Biochemist: What surface does the binder cover on our target, the exodeoxyribonuclease 7 small subunit from Planctomycetota? We start with a 94-residue minibinder.

Target: MAAKKQPKPDLSDDPSGLSFEEAMSQLETLIERIESGEVGLEESIAEYERGVKLIQRCKGVLATSEQRVEELSRQLREQDEADA

Starting binder: MDEKEFKKEIDKIIEKFKKEAKEFSKEVNDNPGAVFILELFVELFETFFDFITGLLSKGGDEVIKIVKKILKFMKKFLFKFNKWIKKIYKKAKK

Computed backbone of the complex, before any changes:
Amino acid sequence: MAAKKQPKPDLSDDPSGLSFEEAMSQLETLIERIESGEVGLEESIAEYERGVKLIQRCKGVLATSEQRVEELSRQLREQDEADA
Amino acid sequence: MDEKEFKKEIDKIIEKFKKEAKEFSKEVNDNPGAVFILELFVELFETFFDFITGLLSKGGDEVIKIVKKILKFMKKFLFKFNKWIKKIYKKAKK
């Protein structure tokens, strides 16, 4: 069980080590591979499923960013009330 | 206001993409690789649209910076999508 946690020491809030930009770049490369015809039909299905997972990771990163914006806004509102 | 103009621009991009994707799907229905790519683009654009519309309601300079970054990616992928469609149309005409 200990080995499952080793790859994520810096990802407590983020499910992957990929930045949003890195995930987008990998998606771009994957699309180019399918477009080029480098892979057969079965590989195209696997690449599509991998692309969906990359998009889901991007969605997760965006959701985390939205939560951080909301938390910061709440903290600023509470500080203003305290100063009043 | 800039937030309203960003929403209008984003709506224009997603509407254009959906129209082109619908028309293109009629042309490549029997090409599974093209269908997979099309579905990835649709999922990506819907994800960006949902995120931006939810975020723009909050406003502020931090929100605008994030929206601008996402819009840059949307435009980049729209360009790739249009280029890819043109490539497929050229191949289908032969």
């Amino acid at each position: 069980m200990a080995a499952k946690k080793q790859p994520k020491p810096d990802l407590s809030d983020d499910p992957s080590g990929l930045s949003f930009e890195e995930a987008m770049s990998q998606l771009e490369t994957l699309i180019e591979r399918i477009e080029s015809g480098e892979v057969g039909l079965e590989e195209s299905i696997a690449e599509y499923e991998r692309g969906v997972k990359l998009i889901q990771r991007c969605k997760g990163v965006l959701a985390t960013s939205e939560q951080r914006v909301e938390e910061l806004s709440r903290q600023l509102r509470e500080q203003d009330e305290a100063d009043a | 206001m800039d937030e309203k103009e960003f929403k209008k621009e984003i709506d224009k991009i997603i509407e254009k993409f959906k129209k082109e994707a619908k028309e293109f799907s009629k042309e490549v229905n029997d090409n599974p690789g093209a269908v997979f790519i099309l579905e990835l683009f649709v999922e990506l654009f819907e994800t960006f649209f949902d995120f931006i519309t939810g975020l723009l309601s909050k406003g502020g300079d931090e929100v605008i910076k994030i929206v601008k970054k996402i819009l840059k990616f949307m435009k980049k992928f729209l360009f790739k999508f249009n280029k890819w469609i043109k490539k497929i149309y050229k191949k289908a005409k032969k």

Structural biologist: It covers a helical face of nonpolar side chains bordered by glutamates, using its own second and third helices. All structures and binding effects here come from computation, not measurement.

Biochemist: In the first trial, does the binder hold on any differently with Phe41Tyr?

Structural biologist: Not really; predicted binding is about the same. Either ring rests against target Ile31. The hydroxyl adds a hydrogen bond to target Glu35, but perhaps only trades away one with water. The starting design remains the current lead.

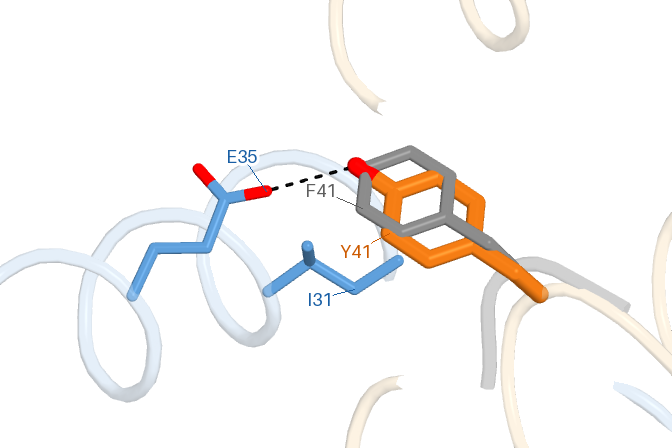
Binder Phe41Tyr near target Ile31 and Glu35, with the old side chain gray, the new one orange and target residues blue. Only one of the repeated predictions is pictured each time, with dashes for its possible hydrogen bonds; a bond that most other predictions lack is treated as absent in the text.

Biochemist: Does binding rise after Lys80Arg?

Structural biologist: No, it is predicted to fall. Lys80, on the third helix, forms salt bridges with target Glu28 and Glu32. Arginine keeps the charge, so its broader tip may fit poorly, but the variant's placement is too uncertain to tell.

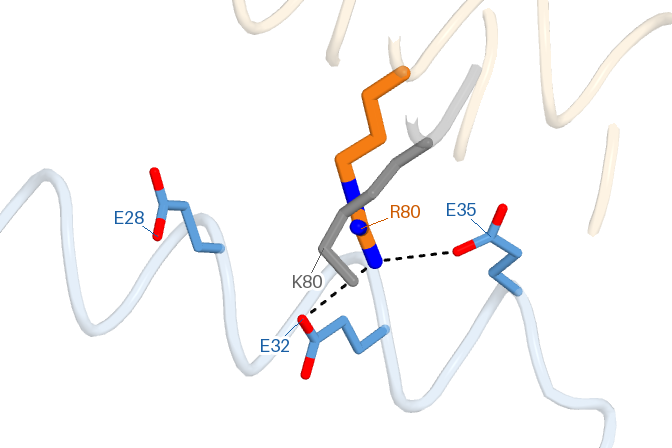
Binder Lys80Arg near target Glu28, Glu32 and Glu35.

Biochemist: Would Glu62Lys with Phe77Ser help or hurt?

Structural biologist: Hurt, the prediction says, and no reliable arrangement emerges. Binder Glu62 has no steady target contact, while Phe77 lies against target Met24 and Glu28. Losing that ring seems the likelier cause, though the charge reversal could contribute.

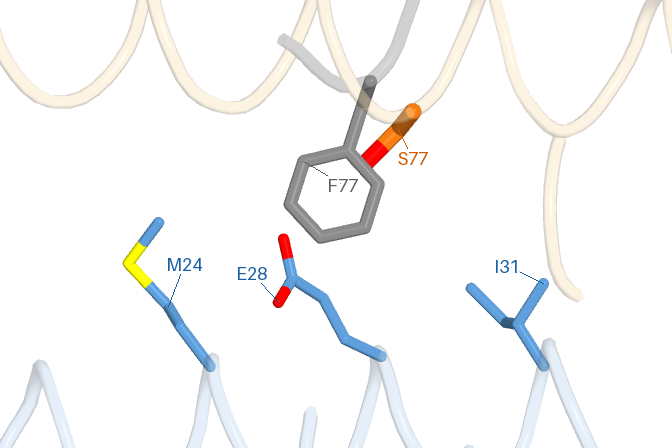
Binder Phe77Ser near target Met24, Glu28 and Ile31.

Biochemist: If we swap in Phe36Tyr and Leu44Arg, does the grip change?

Structural biologist: Yes, the predicted grip is far weaker, with no dependable placement. On the second helix, Phe36 meets target Ser44, Ile45 and Tyr48, and Leu44 meets target Met24, Leu27 and Ile55. Burying a charge in that greasy patch would be costly, though the added hydroxyl may share the blame.

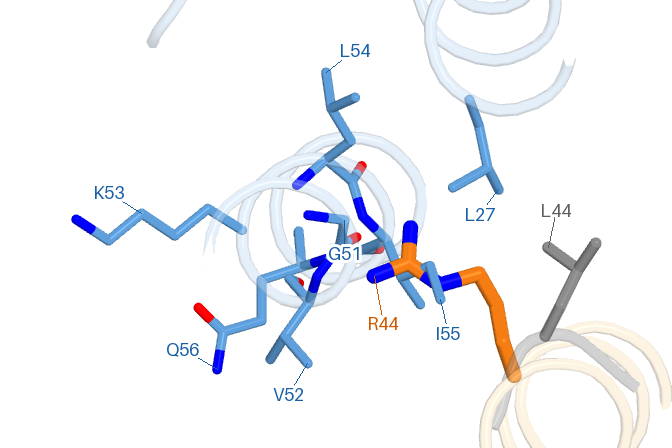
Binder Leu44Arg, overlaid on the earlier design's pose, near target Leu27, Gly51, Val52 and Ile55.

Biochemist: Does binding go up with Phe36Tyr and Phe51Tyr?

Structural biologist: No, computed binding drops, and the complex is again uncertain. Binder Phe51 normally leans on target Leu62. Both edits add hydroxyls to rings with nonpolar neighbours, which may leave them without hydrogen-bond partners. Either could be responsible.

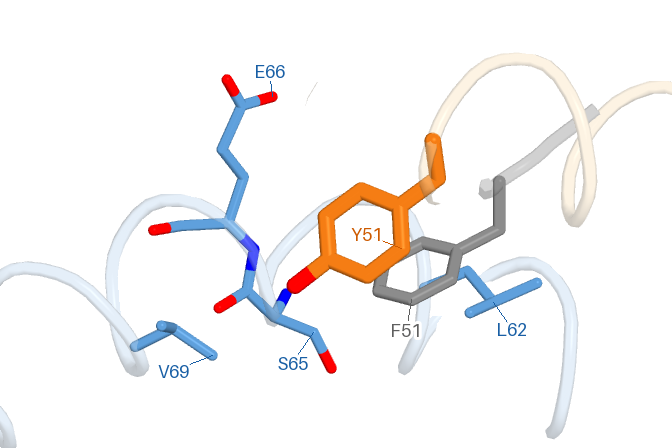
Binder Phe51Tyr near target Leu62, Ser65, Glu66 and Val69.

Biochemist: Do Leu40Gly and Phe77Leu help or hurt the interaction?

Structural biologist: They hurt badly in the prediction, leaving no trustworthy arrangement. Leu40 fits against target Tyr48 and Gly51, where the absent side chain leaves room. Glycine would empty that space and loosen the binder's helix, while leucine at 77 offers less surface than the ring. Their effects cannot be separated.

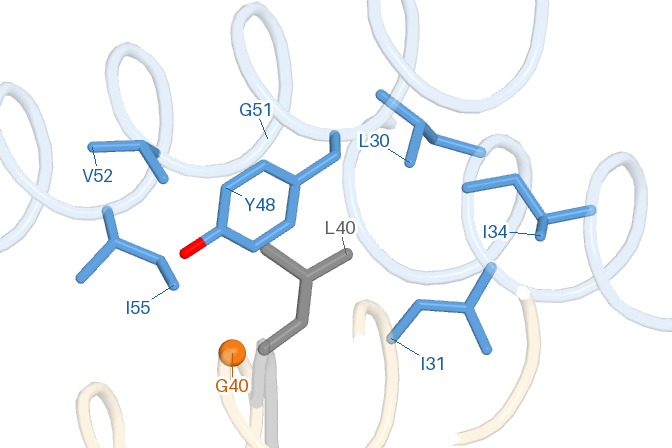
Binder Leu40Gly, overlaid on the earlier design's pose, near target Ile31, Tyr48, Gly51 and Ile55.

Biochemist: Does a binder with Phe36Met and Leu40Glu hold on differently?

Structural biologist: Yes, it is expected to hold far less well, and its position is unresolved. Both original residues touch target Tyr48. Methionine gives up the flat ring, and glutamate brings charge into a nonpolar hollow; plausibly both cost something. We still keep the starting design.

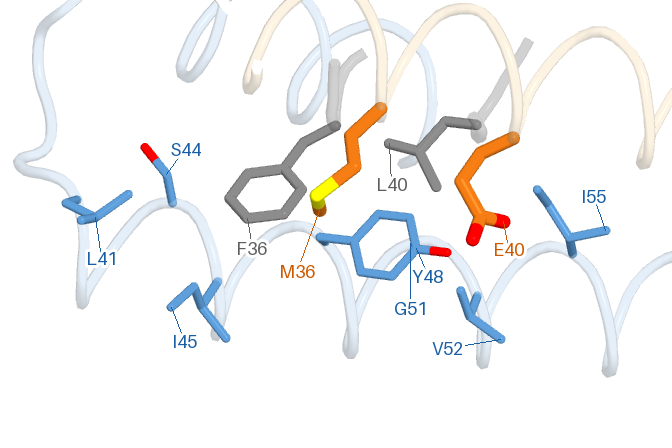
Binder Phe36Met and Leu40Glu, overlaid on the earlier design's pose, near target Ser44, Ile45, Tyr48 and Gly51.

Biochemist: Does binding rise after Phe73Tyr?

Structural biologist: Yes, predicted binding rises. Phe73, on the third helix, touches target Phe20, Glu21 and Met24; tyrosine retains Phe20 and Met24. A hydroxyl may suit this polar border, but no new bond appears, so the contacts don't explain the gain. This becomes the current lead.

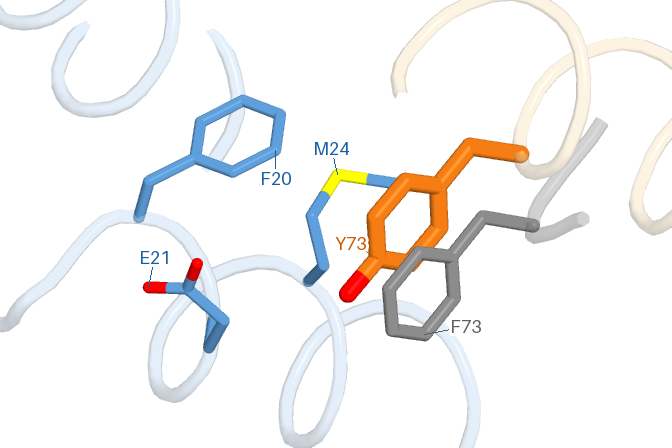
Binder Phe73Tyr near target Phe20, Glu21 and Met24.

Biochemist: Would Ile66Leu with Lys87His help or hurt?

Structural biologist: Neither, by the prediction. Binder residue 66 goes from grazing target Val69 to grazing Leu62 and Ser65. In the current lead Lys87 only brushes target Glu35, as does histidine. Both seem peripheral, and although contacts shift elsewhere, nothing is carried forward.

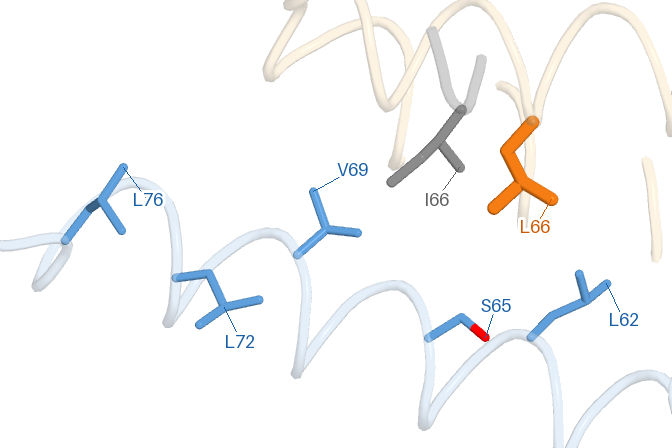
Binder Ile66Leu near target Leu62, Ser65 and Val69.

Biochemist: If we swap in Thr47Val, does the hold change?

Structural biologist: Yes, the modelled hold improves. Both residues sit against target Lys59. Valine has threonine's shape with a methyl replacing the hydroxyl, which probably suits the hydrocarbon stem of that lysine. Val47 joins Tyr73 in the current lead.

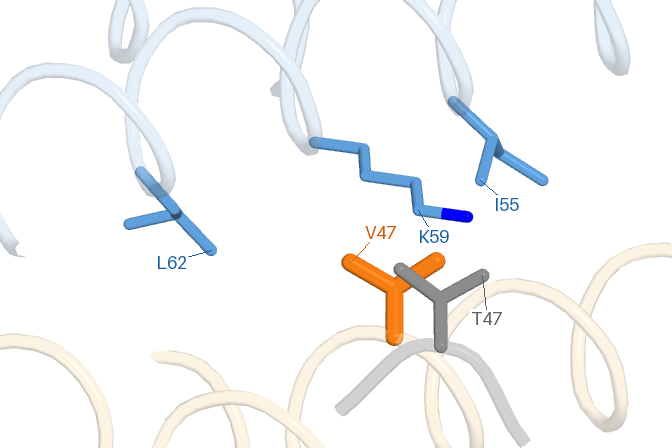
Binder Thr47Val near target Ile55, Lys59 and Leu62.

Biochemist: On this background, does Phe41Tyr raise binding?

Structural biologist: No, predicted binding stays flat. The ring still meets target Ile31, this time without a hydrogen bond to Glu35. The hydroxyl seems merely tolerated, and the current lead stands.

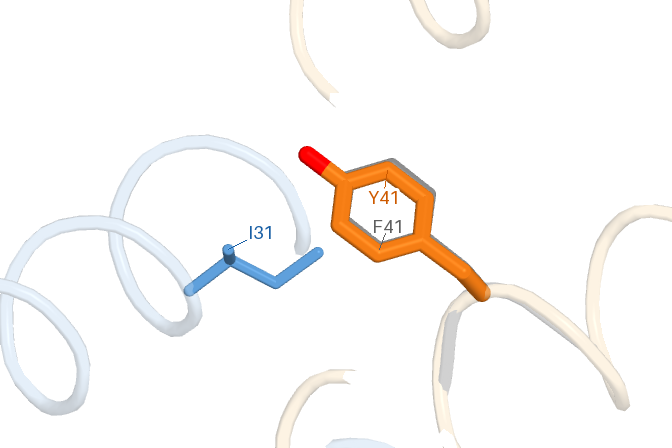
Binder Phe41Tyr beside target Ile31.

Biochemist: Would Phe48Leu help or hurt?

Structural biologist: Neither, really, as computed. Binder Phe48 spans target Phe20, Met24 and Leu62, while leucine reaches only Phe20, and binder Lys58 loses its salt bridge to target Glu66. Those contacts apparently matter less than they look, though Phe48 stays.

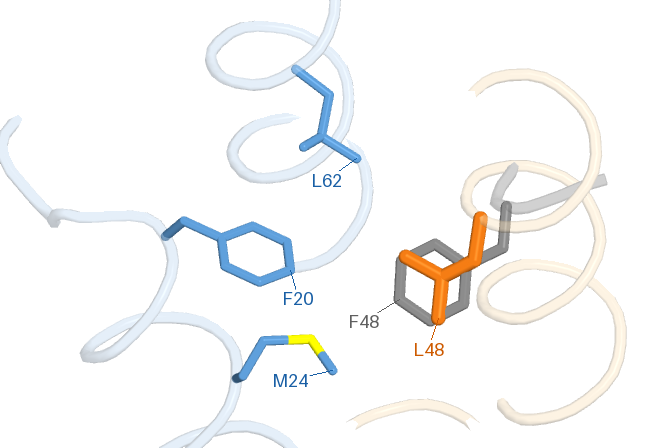
Binder Phe48Leu near target Phe20, Met24 and Leu62.

Biochemist: Does the binder hold on differently with Val47Gln?

Structural biologist: Yes, its predicted hold is far weaker, and it cannot be placed reliably. Glutamine is longer and more polar than the valine against target Lys59. Since threonine does better than glutamine here, and valine better still, I infer that the spot favors something compact and preferably nonpolar.

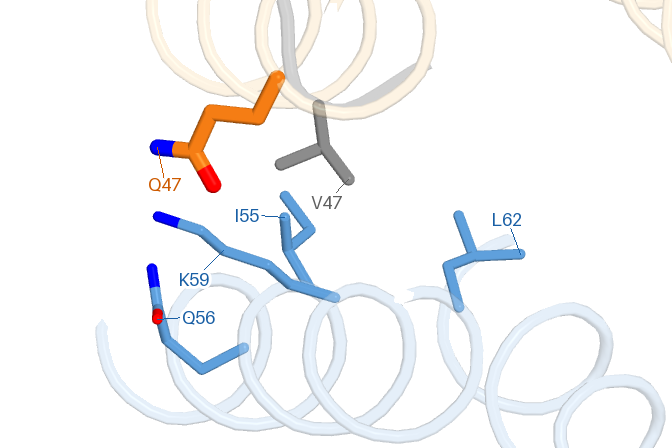
Binder Val47Gln, overlaid on the earlier design's pose, near target Ile55, Gln56, Lys59 and Leu62.

Biochemist: Does binding rise after Leu44Ala and Ile66Trp?

Structural biologist: No, it is expected to fall. Alanine gives up target Met24 and Leu27 and scarcely reaches Ile55. Tryptophan settles against target Leu62 and Ser65, while binder Phe48, Leu55 and Lys80 each lose contact with a neighbour on the target. I suspect the gap at 44, but the bulky tryptophan could also disturb the fit.

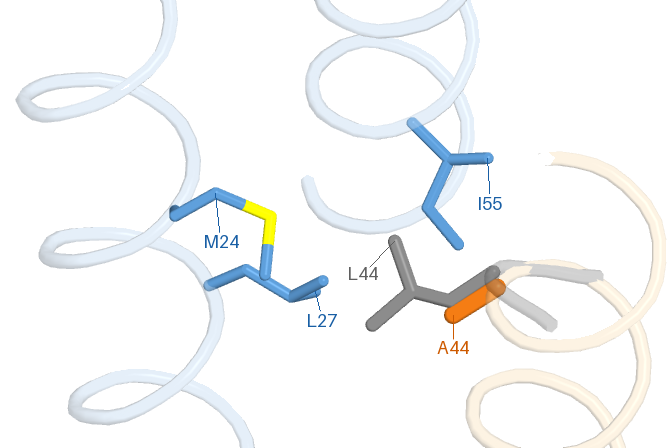
Binder Leu44Ala near target Met24, Leu27 and Ile55.

Biochemist: Would Glu43Gln with Lys58Tyr help or hurt?

Structural biologist: Help, according to the prediction. Gln43 keeps the contact with target Ile55, sheds a charge beside it and adds a hydrogen bond to target Tyr48. Tyr58 trades salt bridges with target Glu66 and Glu70 for ring contact with those residues and Val69. Exposed salt bridges often contribute little, so either edit could supply the gain. Both enter the current lead.

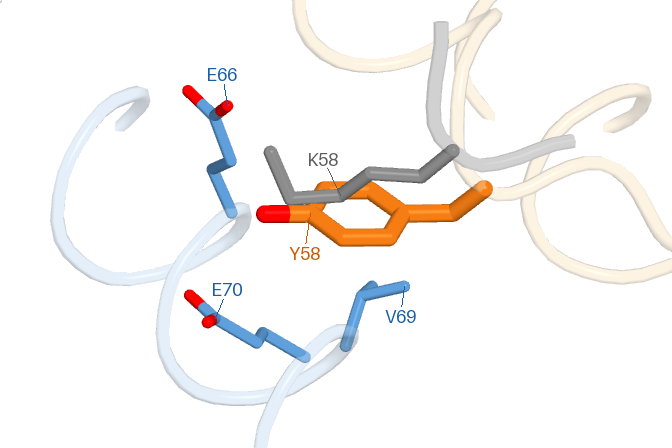
Binder Lys58Tyr near target Glu66, Val69 and Glu70.

Biochemist: If we swap in Phe48Leu and Ile66Gln, is the grip any different?

Structural biologist: Not really; the modelled grip is much as before. Leu48 again keeps only target Phe20, and Gln66 skims target Ser65 rather than Val69. Binder Val47 now reaches target Ile55, and Phe51 reaches Ser65, which may compensate. Neither edit is kept.

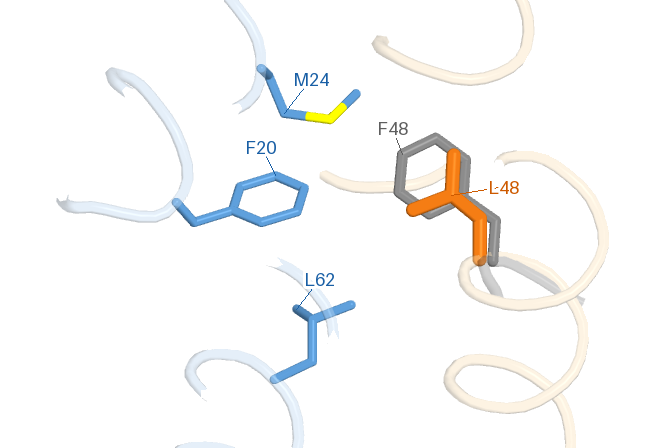
Binder Phe48Leu near target Phe20, Met24 and Leu62.

Biochemist: Does binding go up with Phe41Tyr and Phe77Trp?

Structural biologist: Yes, computed binding goes up. Tyr41 stays against target Ile31, while Trp77 keeps target Met24 and Glu28 and extends to Leu27 and Ile31. Binder Tyr73 gains a hydrogen bond to target Glu21, though Leu44, Phe48 and Lys80 lose touch with target Met24, Leu62 and Glu32, respectively. Because Phe41Tyr alone changes little, the larger ring at 77 is the likelier source, although it is never tried alone. The current lead takes both.

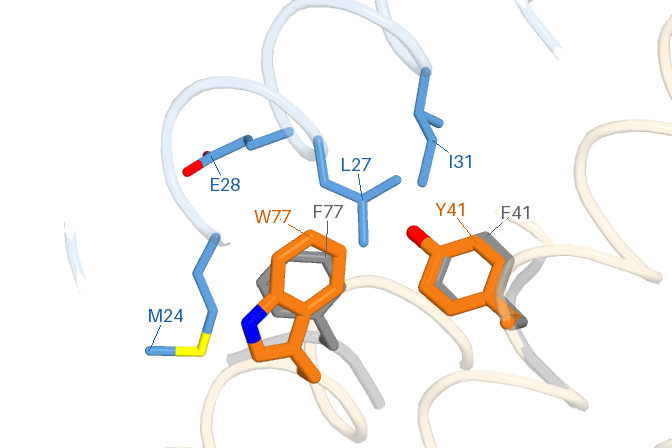
Binder Phe77Trp and Phe41Tyr near target Met24, Leu27, Glu28 and Ile31.

Biochemist: Would Ile66Gln on its own help or hurt?

Structural biologist: Neither, in the prediction. Isoleucine and glutamine both just graze target Val69, so polarity probably matters little at this fringe. Ile66 stays.

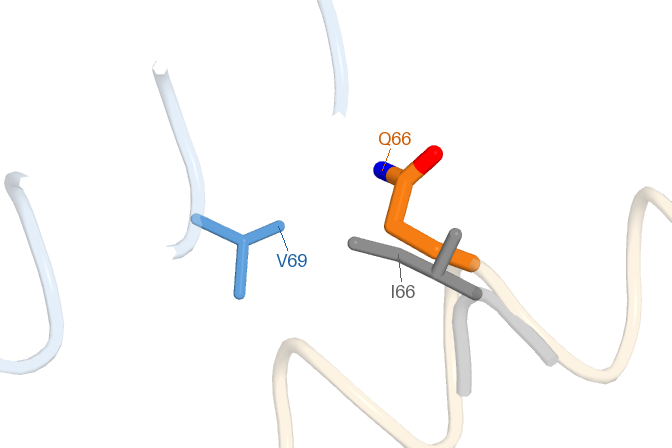
Binder Ile66Gln beside target Val69.

Biochemist: Which design is best overall?

Structural biologist: The current lead, carrying Phe41Tyr, Glu43Gln, Thr47Val, Lys58Tyr, Phe73Tyr and Phe77Trp. It is predicted to bind far better than the start, with a confidently modelled interface.

Final binder: MDEKEFKKEIDKIIEKFKKEAKEFSKEVNDNPGAVFILELYVQLFEVFFDFITGLLSYGGDEVIKIVKKILKYMKKWLFKFNKWIKKIYKKAKK

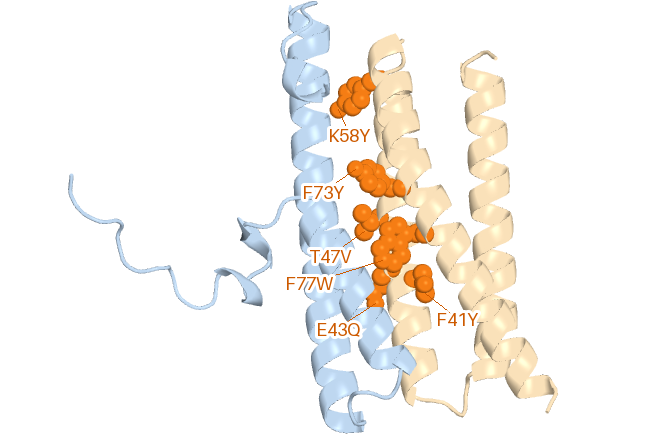
The final complex, with the target pale blue, the binder pale orange and side chains that differ from the start as orange spheres.

Biochemist: So what does this target want from a binder?

Structural biologist: The predictions favor a nonpolar stripe along the binder's second helix: Phe36 against target Ile45 and Tyr48, Leu40 over Gly51, Leu44 against Leu27 and Ile55, a compact Val47 against Lys59, and Phe51 against Leu62. On the third helix they favor large aromatics, with Tyr73 by target Phe20 and Glu21 and Trp77 reaching from Met24 to Ile31.

Around that core, they favor keeping Lys80 for target Glu28, and pairing Gln43 near target Tyr48 with Tyr58 near Glu70. Binder position 41 accepts phenylalanine or tyrosine, 48 accepts leucine, and 66 accepts leucine or glutamine.

They argue against glutamine at 47 and arginine at 80. They also disfavor charged or tiny residues at 40 and 44, smaller ones at 77, and replacing the phenylalanines at 36 and 51, though those warnings rest on paired edits.